The target was a GerMN domain-containing protein from Streptomycetaceae.

Target sequence: MLSLVLSPEGTIVTTAQDQTAEPSAQVAVTLDGCAKEDARAVLTALSTSFPSDRSADDLPDDDETGRPTIWTATYDVSQTLALPGPARLSEPVTVTAQGGYRAVDRLRESLAEAFAVRVVGTAAGDQEQEAQLRLDNQ

Starting nanobody, numbered sequentially: QVQLQESGGGLVQAGGSLRLSCKASGILSRMNIVTWYRQAPGKERELVALIRKFGTTHTVDSVKGRFTISRDNVQNTVYLEMNNLKPEDTAVYYCNAFDLPSGKNYWGQGTQVTVSS

Backbone model:
């Protein structure tokens, strides 16, 4: 970490941190009990910011019956590629994120650009956390 | 490297109960998500229940209240307790374990559950 040393010219430069020794920047995301369109909105927002190892098209079940399903994806949050714009949900969505503390926080911050985000539960170990996030329209 | 073996399937009459086990050769408690899936003949595989590393669970609505997923870290095993079984629960049940740091999924071979009326 560190502080920038002074510069009186007022130029502000955001620097990328060199992370050669950092723990994994992977975050596992699960969404349950939401409509396919809402899942797509959430996963699209995350994919705007972070590369994913899975897509919404990889989900094996269908909802011909209208039953809730679970969507899962994994994101590499080592760099935020872009910030998503606001997106619309038909109803609130719960997202469970598992990963390192900094990684999960970065993912939550990206979601907050697209949705109103509230933390509704946490569980934590030495180097990782599990956070339950409630997403709603801004 | 993790290898998974399911057991506990079999033939049971409707209204009966079975307990499936998913035993791992490696450290199962390190897996970020352990999931039970099922696949009936002619149908796509569907998720039934999952348990996360720190113990939170999810069970799909079609079996909620009848099926319970749990973990025994001493036995290195995840269980699916299935009560009040119905003929529509007939399927091959598969266990999957996901390790986030490696990005790897591990699958068992499946165990057959048959519910007769």
């Amino acid at each position: 970490m560190l502080s920038l040393v002074l510069s009186p010219e007022g130029t502000i430069v955001t620097t990328a941190q060199d992370q050669t020794a950092e723990p994994s920047a992977q975050v596992a995301v699960t969404l349950d009990g939401c409509a396919k369109e809402d899942a797509r909105a959430v996963l699209t927002a995350l994919s705007t910011s972070f590369p994913s190892d899975r897509s919404a098209d990889d989900l094996p079940d269908d909802d011909e019956t209208g039953r809730p399903t679970i969507w899962t994806a994994t994101y590499d949050v080592s760099q935020t590629l872009a910030l998503p714009g606001p997106a619309r949900l038909s109803e609130p969505v719960t997202v469970t994120a598992q990963g390192g503390y900094r990684a999960v926080d970065r993912l939550r911050e990206s979601l907050a650009e697209a949705f109103a985000v509230r933390v509704v539960g946490t569980a934590a170990g030495d180097q990782e956390q599990e956070a339950q996030l409630r997403l709603d329209n801004q | 490297q993790v290898q998974l073996q399911e057991s506990g399937g079999g033939l049971v009459q409707a209204g009966g109960s079975l307990r499936l086990s998913c035993k791992a050769s490696g450290i199962l408690s390190r897996m970020n998500i352990v999931t039970w899936y099922r696949q009936a003949p002619g149908k796509e595989r569907e998720l039934v229940a999952l348990i996360r590393k720190f113990g939170t669970t999810h069970t799909v609505d079609s079996v909620k209240g009848r099926f319970t997923i749990s973990r025994d870290n001493v036995q290195n095993t995840v269980y699916l307790e299935m009560n009040n079984l119905k003929p529509e629960d007939t399927a091959v049940y598969y266990c999957n374990a996901f390790d986030l740091p490696s990005g790897k999924n591990y699958w068992g071979q499946g165990t057959q559950v048959t519910v007769s009326s």

All structures and effects on binding were computed, and none was measured by experiment.

Trial 1 put asparagine in place of the binder's Phe54 and valine in place of its Thr56, both in CDR2. Phe54 had covered target Ala123–Gly125 and Glu128–Glu130, and Thr56 had hydrogen-bonded to target Glu130. Predicted binding deteriorated sharply versus the starting design. No reliable pose emerged, perhaps because a broad nonpolar contact and a hydroxyl were removed together.

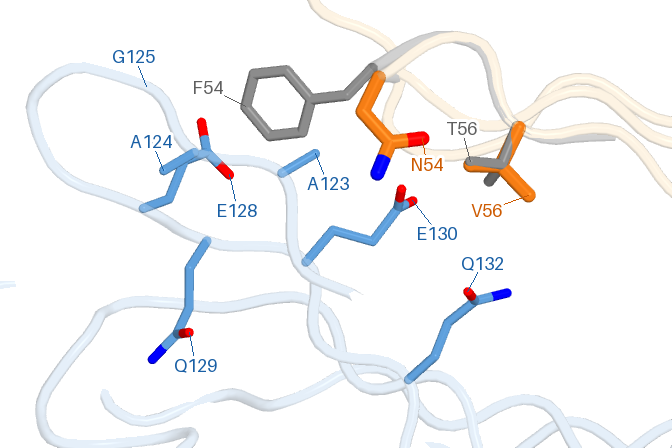
Asn54 and Val56 overlaid on the earlier pose near target Ala123–Gly125 and Glu128–Glu130, with old side chains gray, new ones orange and target residues blue. In every panel, a dashed line is a polar contact in that particular model; the text counts only contacts that most of the models share.

Trial 2 changed the same contacts, with leucine in place of Phe54 and valine in place of Thr56. The binding outlook was strongly negative, and the binder again could not be placed reliably. Keeping position 54 hydrophobic was not enough here, possibly because valine cannot donate a side-chain hydrogen bond to target Glu130.

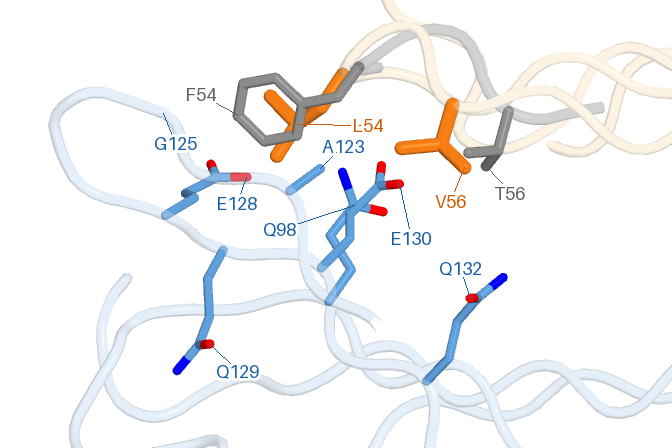
Leu54 and Val56 near target Ala123, Gly125 and Glu128–Glu130.

Trial 3 put histidine in place of Leu50, which rested against target Ile70, and tyrosine in place of CDR3's Phe98, which grazed target Ala28, Arg54 and Thr74. The computed call was that binding was far down. The pose was uncertain. Both mutations added polar groups that may have been costly to bury.

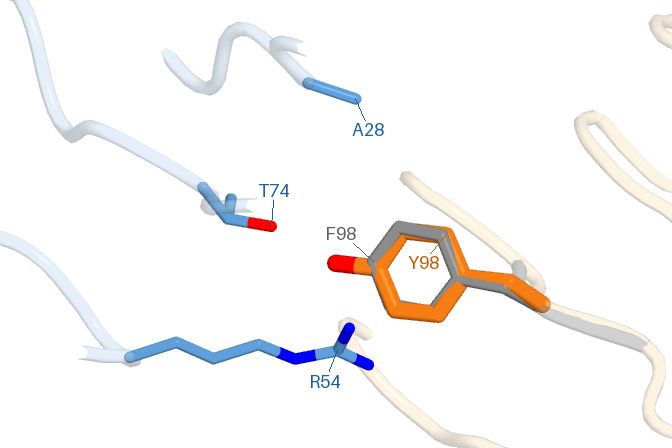
Tyr98 overlaid on the earlier pose near target Ala28, Arg54 and Thr74.

Trial 4 tested proline in place of His58, which lay against target Asp32 and Ile70, and serine in place of Asp99, which had no lasting contact. The pair was predicted to enhance binding and became the running best. Pro58 kept those neighbours, and Ser99 stayed free. The binder shifted: Asn32 hydrogen-bonded to target Glu128, Phe98 met target Thr74, and Val60 gained target Ile70 as Leu50 lost it. A stiffer backbone or less negative charge near this acidic target may have helped.

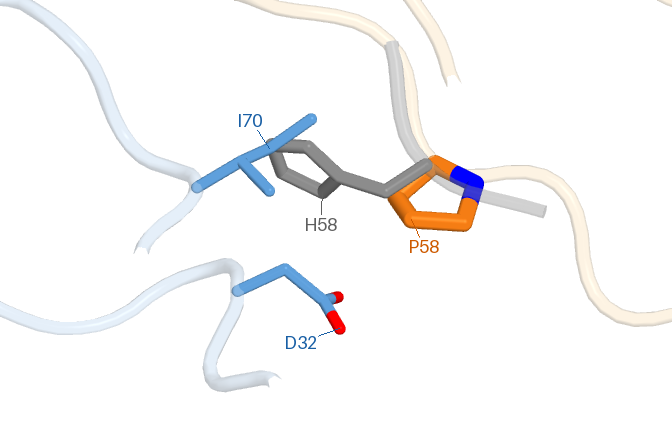
Pro58 beside target Asp32 and Ile70, with the old binder overlaid on the new pose.

Trial 5 put leucine in place of Phe54, still spanning target Ala123–Gly125, Glu128 and Glu130, and arginine in place of Gly103, which had no regular partner. The variant showed greatly reduced predicted binding. With no dependable pose, neither mutation could be singled out.

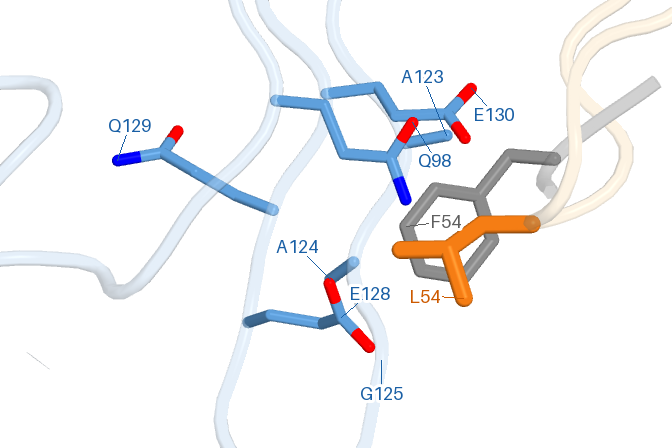
Leu54 near target Gln98, Ala123–Gly125 and Glu128–Glu130.

Trial 6 again put leucine in place of Phe54 on that patch, now with arginine in place of Lys104, which made no consistent contact. The complex was likely much looser than with the running best, and its geometry was unresolved. Since lysine to arginine is a mild change, the smaller side chain at 54 seemed the likelier cause in this background.

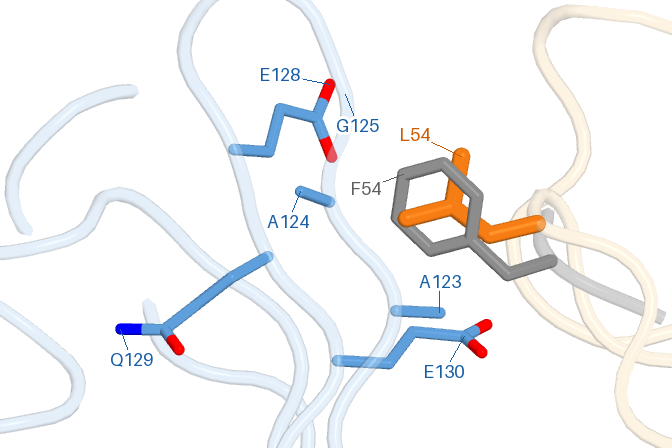
Leu54 beside target Ala123–Gly125 and Glu128–Glu130.

Trial 7 combined phenylalanine in place of Met31, phenylalanine in place of Arg52 and leucine in place of Phe54. Met31 had no stable contact, and Phe54 covered its usual patch. Arg52 lay across target Thr96 and Gln98, hydrogen-bonded to target Thr30, and formed salt bridges with target Asp32 and Glu130. Predicted binding improved, and all three mutations were carried forward.

In a shifted pose, Phe52 lay over target Ala28, Thr30, Thr96, Gln98 and Glu130, while Phe31 stayed off the target. Leu54 covered the old patch plus target Gln129, and Lys53 gained a backbone hydrogen bond to target Glu130. The ring at 52 probably suited the methyl and methylene groups of these strands. Leucine's acceptability at 54 apparently depended on its companion mutations.

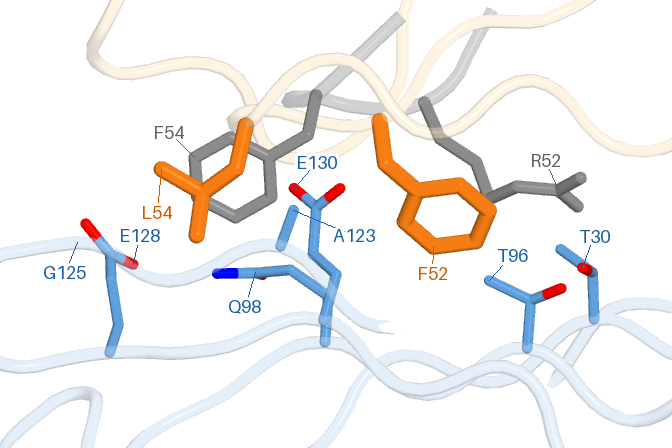
Phe52 and Leu54 among target Thr30, Thr96, Gln98, Ala123, Gly125, Glu128 and Glu130.

Trial 8 put tyrosine in place of Phe52, on that strand surface, and valine in place of Pro58, now only skimming target Thr30, Asp32, Thr96 and Gln132. The binding outlook was negative. Tyr52 hydrogen-bonded to target Thr30 and the backbone of target Thr30 and Thr96, but left target Ala28. Val58 met target Thr30, Asp32 and Ile70. The new bonds may not have repaid the cost of stripping water from the hydroxyl.

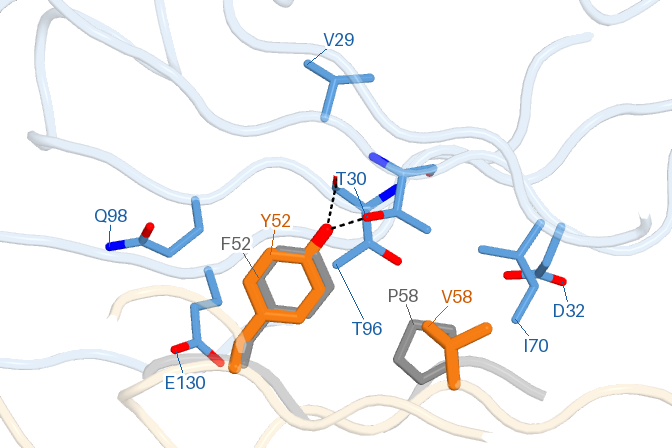
Tyr52 and Val58 near target Thr30, Asp32, Ile70, Thr96, Gln98 and Glu130.

Trial 9 tested tyrosine in place of Phe52 at the same site, leucine in place of Phe98, which leaned on target Thr74, and serine in place of Pro101, which brushed target Gln26. The computed call put binding down. Tyr52 again bonded to target Thr30 and lost target Ala28, while Leu98 and Ser101 held no contact. The recurrence cast suspicion on tyrosine without isolating it.

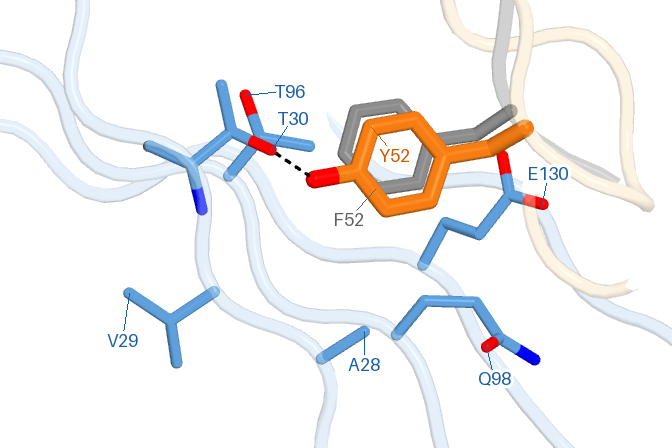
Tyr52 near target Ala28–Thr30, Thr96, Gln98 and Glu130.

Trial 10 put alanine in place of Pro101, at the fringe of target Gln26, and arginine in place of the unengaged Gly103. These were predicted to enhance binding and joined the running best. Ala101 made no lasting contact, but Arg103 hydrogen-bonded to target Gln26. Its reach and positive charge plausibly helped, suggesting that the loss in trial 5 owed more to Leu54 in that background.

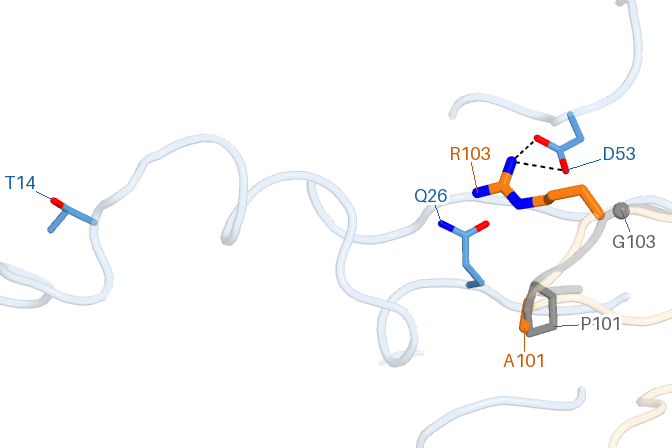
Arg103 and Ala101 near target Thr14, Gln26 and Asp53.

Trial 11 put histidine in place of Lys53, serine in place of Thr57 and alanine in place of Thr59. Lys53 had formed a salt bridge with target Glu128, while Thr57 grazed target Gln132 and Thr59 grazed target Asp32 and Ile70. The variant showed much weaker predicted binding. His53 kept only the backbone bond to target Glu130, Ser57 and Ala59 stayed peripheral, and the binder moved, breaking Asn32's bond to target Gln98. Shorter and mostly uncharged, histidine was probably a poor partner for the glutamate.

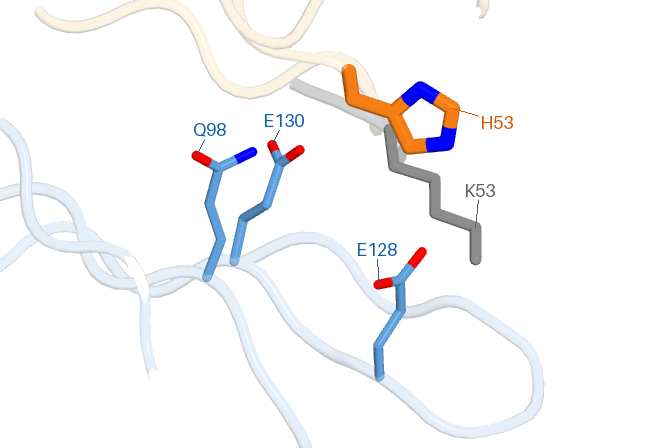
His53 near target Gln98, Glu128 and Glu130.

Trial 12 tested arginine in place of Thr59, near target Asp32 and Ile70, and glycine in place of Leu100, which sat against target Gln26–Ala28 and Thr74. The complex was likely far looser than with the running best. The pose shifted and Arg59 made a backbone hydrogen bond to target Asp32, but Gly100 merely brushed target Gln26. Removing the leucine probably cost CDR3 its hydrophobic anchor.

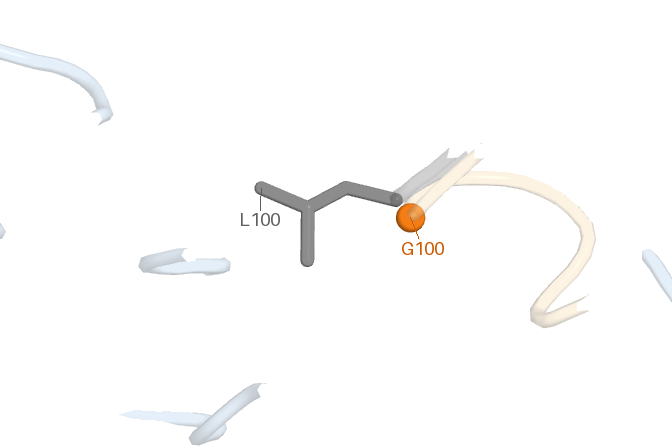
Gly100, with the old binder overlaid on the new pose and no target residue close enough to draw.

Trial 13 restored phenylalanine in place of Leu54, which covered target Ala123–Gly125 and Glu128–Glu130, and aspartate in place of Ser99, which had no regular partner. Predicted binding deteriorated greatly. Phe54 missed target Glu128 and Gln129, Thr56 lost its packing against target Thr96 and Glu130, and Asp99 stayed free. A second ring may have fitted poorly beside Phe52, or the returning negative charge may have hurt.

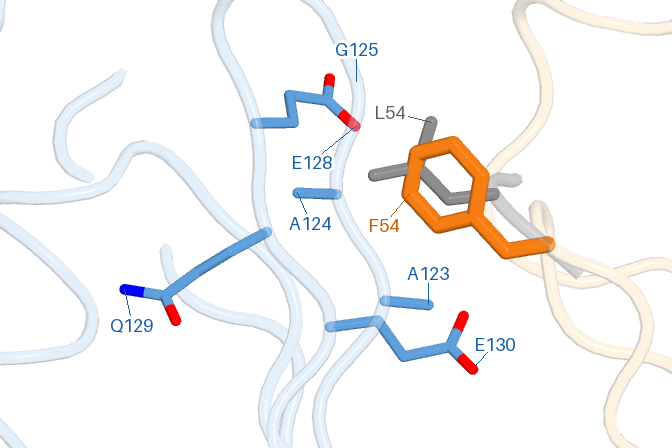
Phe54 beside target Ala123–Gly125 and Glu128–Glu130.

Trial 14 revisited tyrosine in place of Phe52, on the strand surface, and valine in place of the lightly engaged Pro58, now in the newer running best. The binding outlook was strongly negative. Tyr52 made the same hydrogen bonds as in trial 8 and again left target Ala28. Val58 met target Asp32 and Ile70, while Thr56 slipped off target Thr96. Burying a hydroxyl again seemed a poor trade, though losing the proline could also have mattered.

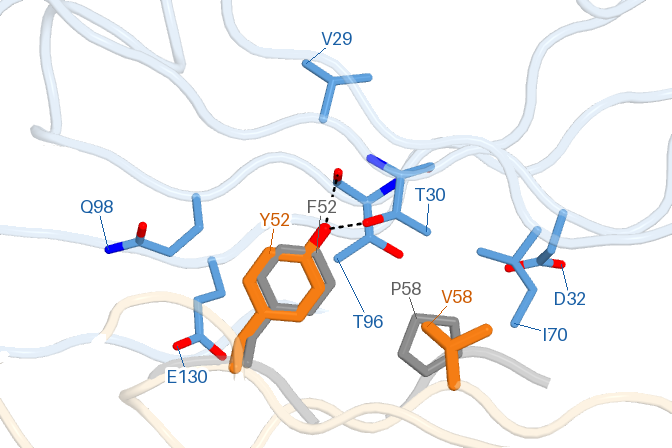
Tyr52 and Val58 among target Thr30, Asp32, Ile70, Thr96, Gln98 and Glu130.

Trial 15 put aspartate in place of CDR1's Asn32, which hydrogen-bonded to target Gln98, and tryptophan in place of Leu100, on target Gln26–Ala28 and Thr74. The predicted call was that binding fell. Asp32 kept only a backbone bond to target Gln98, and Trp100 lay against target Ala28 and Thr72–Thr74. As the binder shifted, Leu47 left target Ile70 and Lys53 lost its packing against target Glu128. The bulky ring may have displaced the binder, and the added acid may have been unwelcome.

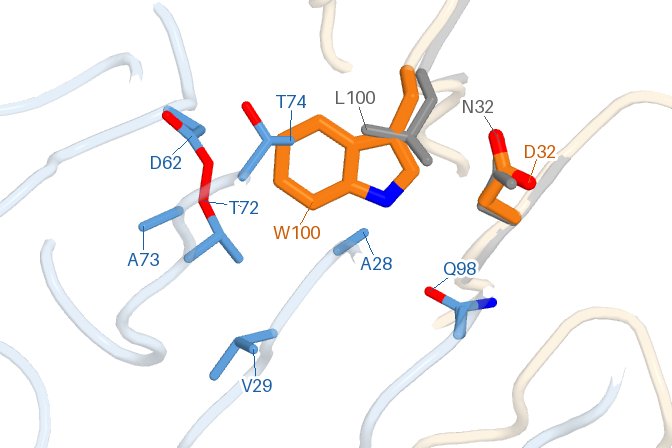
Trp100 and Asp32 near target Ala28, Thr72–Thr74 and Gln98, with the old binder overlaid on the new pose.

Trial 16 tested valine in place of Ile33, which skimmed target Ala28 and Thr30, and leucine in place of Phe98, which rested on target Thr74. The variant showed improved predicted binding and became the running best. Val33 only grazed target Ala28, as Leu98 did target Ala28 and Thr74, so the contacts did not explain the gain. Leu98 was evidently tolerable here, which pointed to its companions in trial 9.

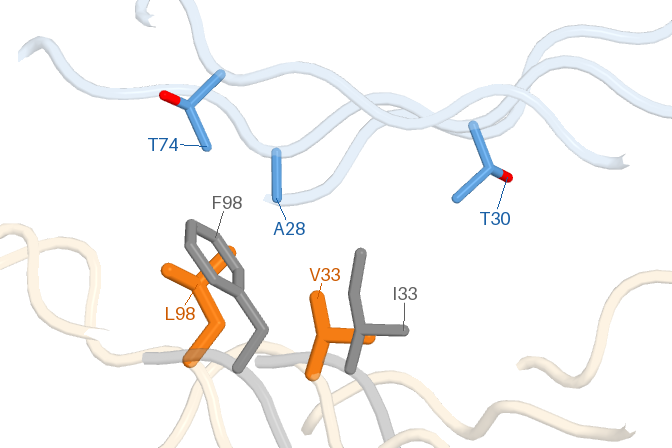
Leu98 and Val33 near target Ala28, Thr30 and Thr74.

Trial 17 put glycine in place of Asn32, the partner of target Gln98, and lysine in place of Gly55, whose backbone bonded to target Glu130. The complex was likely much looser than with the running best. No trustworthy pose was found. Position 32 lost its amide, and a side chain at 55 may have strained the CDR2 turn.

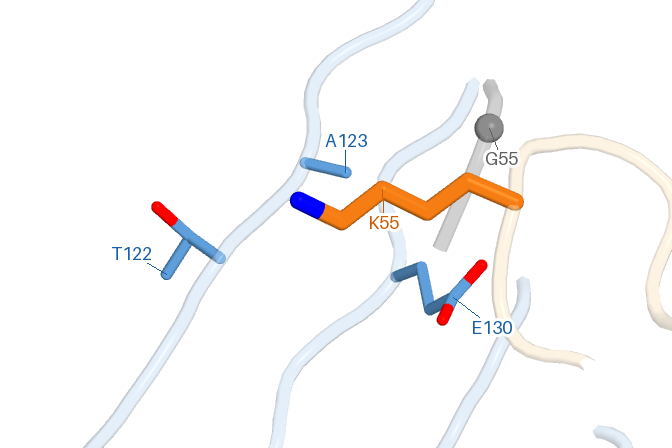
Lys55 near target Thr122, Ala123 and Glu130.

Trial 18 combined glutamine in place of Asn32, histidine in place of Leu54 and lysine in place of Ala101. Asn32 had bonded to target Gln98, Leu54 had covered target Ala123–Gly125 and Glu128–Glu130, and Ala101 had been free. Predicted binding deteriorated steeply, leaving the pose uncertain. A longer amide may have overshot its partner, or a polar ring may have suited the alanine-rich patch poorly.

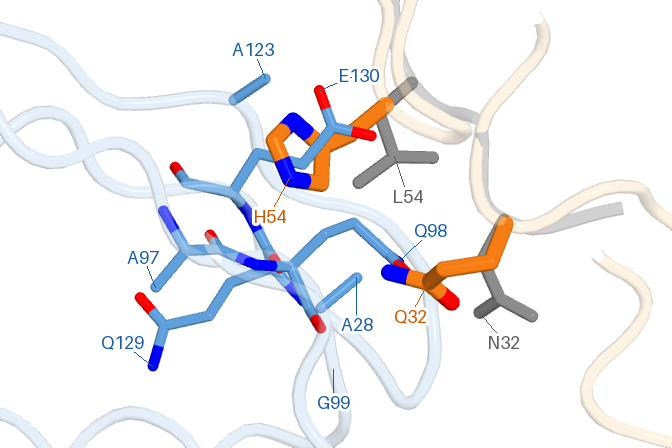
His54 and Gln32 overlaid on the earlier pose near target Gln98, Ala123, Gln129 and Glu130.

The best design overall came from trial 16, with a confidently modelled interface and far better predicted binding than the start. It carried Phe31, Val33, Phe52, Leu54, Pro58, Leu98, Ser99, Ala101 and Arg103.

Final sequence: QVQLQESGGGLVQAGGSLRLSCKASGILSRFNVVTWYRQAPGKERELVALIFKLGTTPTVDSVKGRFTISRDNVQNTVYLEMNNLKPEDTAVYYCNALSLASRKNYWGQGTQVTVSS

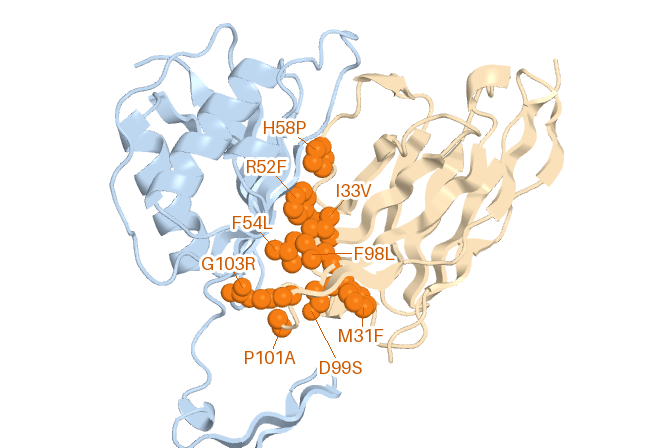
The final complex, with the target pale blue, the binder pale orange and side chains differing from the start as orange spheres.

For this target, the predictions favored an interface centred on CDR2. Binder position 52 did best as phenylalanine over target Ala28, Thr30, Thr96 and Gln98, with leucine at 54 covering target Ala123–Gly125 once that ring was present. Lys53 supplied a positive charge for target Glu128. The backbone of binder residues 53–56, including Gly55, and the Thr56 hydroxyl hydrogen-bonded to target Glu130.

Around this core, the predictions favored Asn32's amide against target Gln98, a medium-sized hydrophobe, Leu100, on target Gln26–Ala28 and Thr74, and Arg103, which in the final model formed a salt bridge with target Asp76. Nonpolar Leu47 and Val60 covered target Ile70, and Leu50 met target Thr30.

The predictions disfavored variants with tyrosine at 52, polar residues at 50 or 54, glycine or tryptophan at 100, added aspartates, or replacements for Asn32, Lys53, Gly55 or Thr56. Since every trial combined mutations, these preferences remained inferences.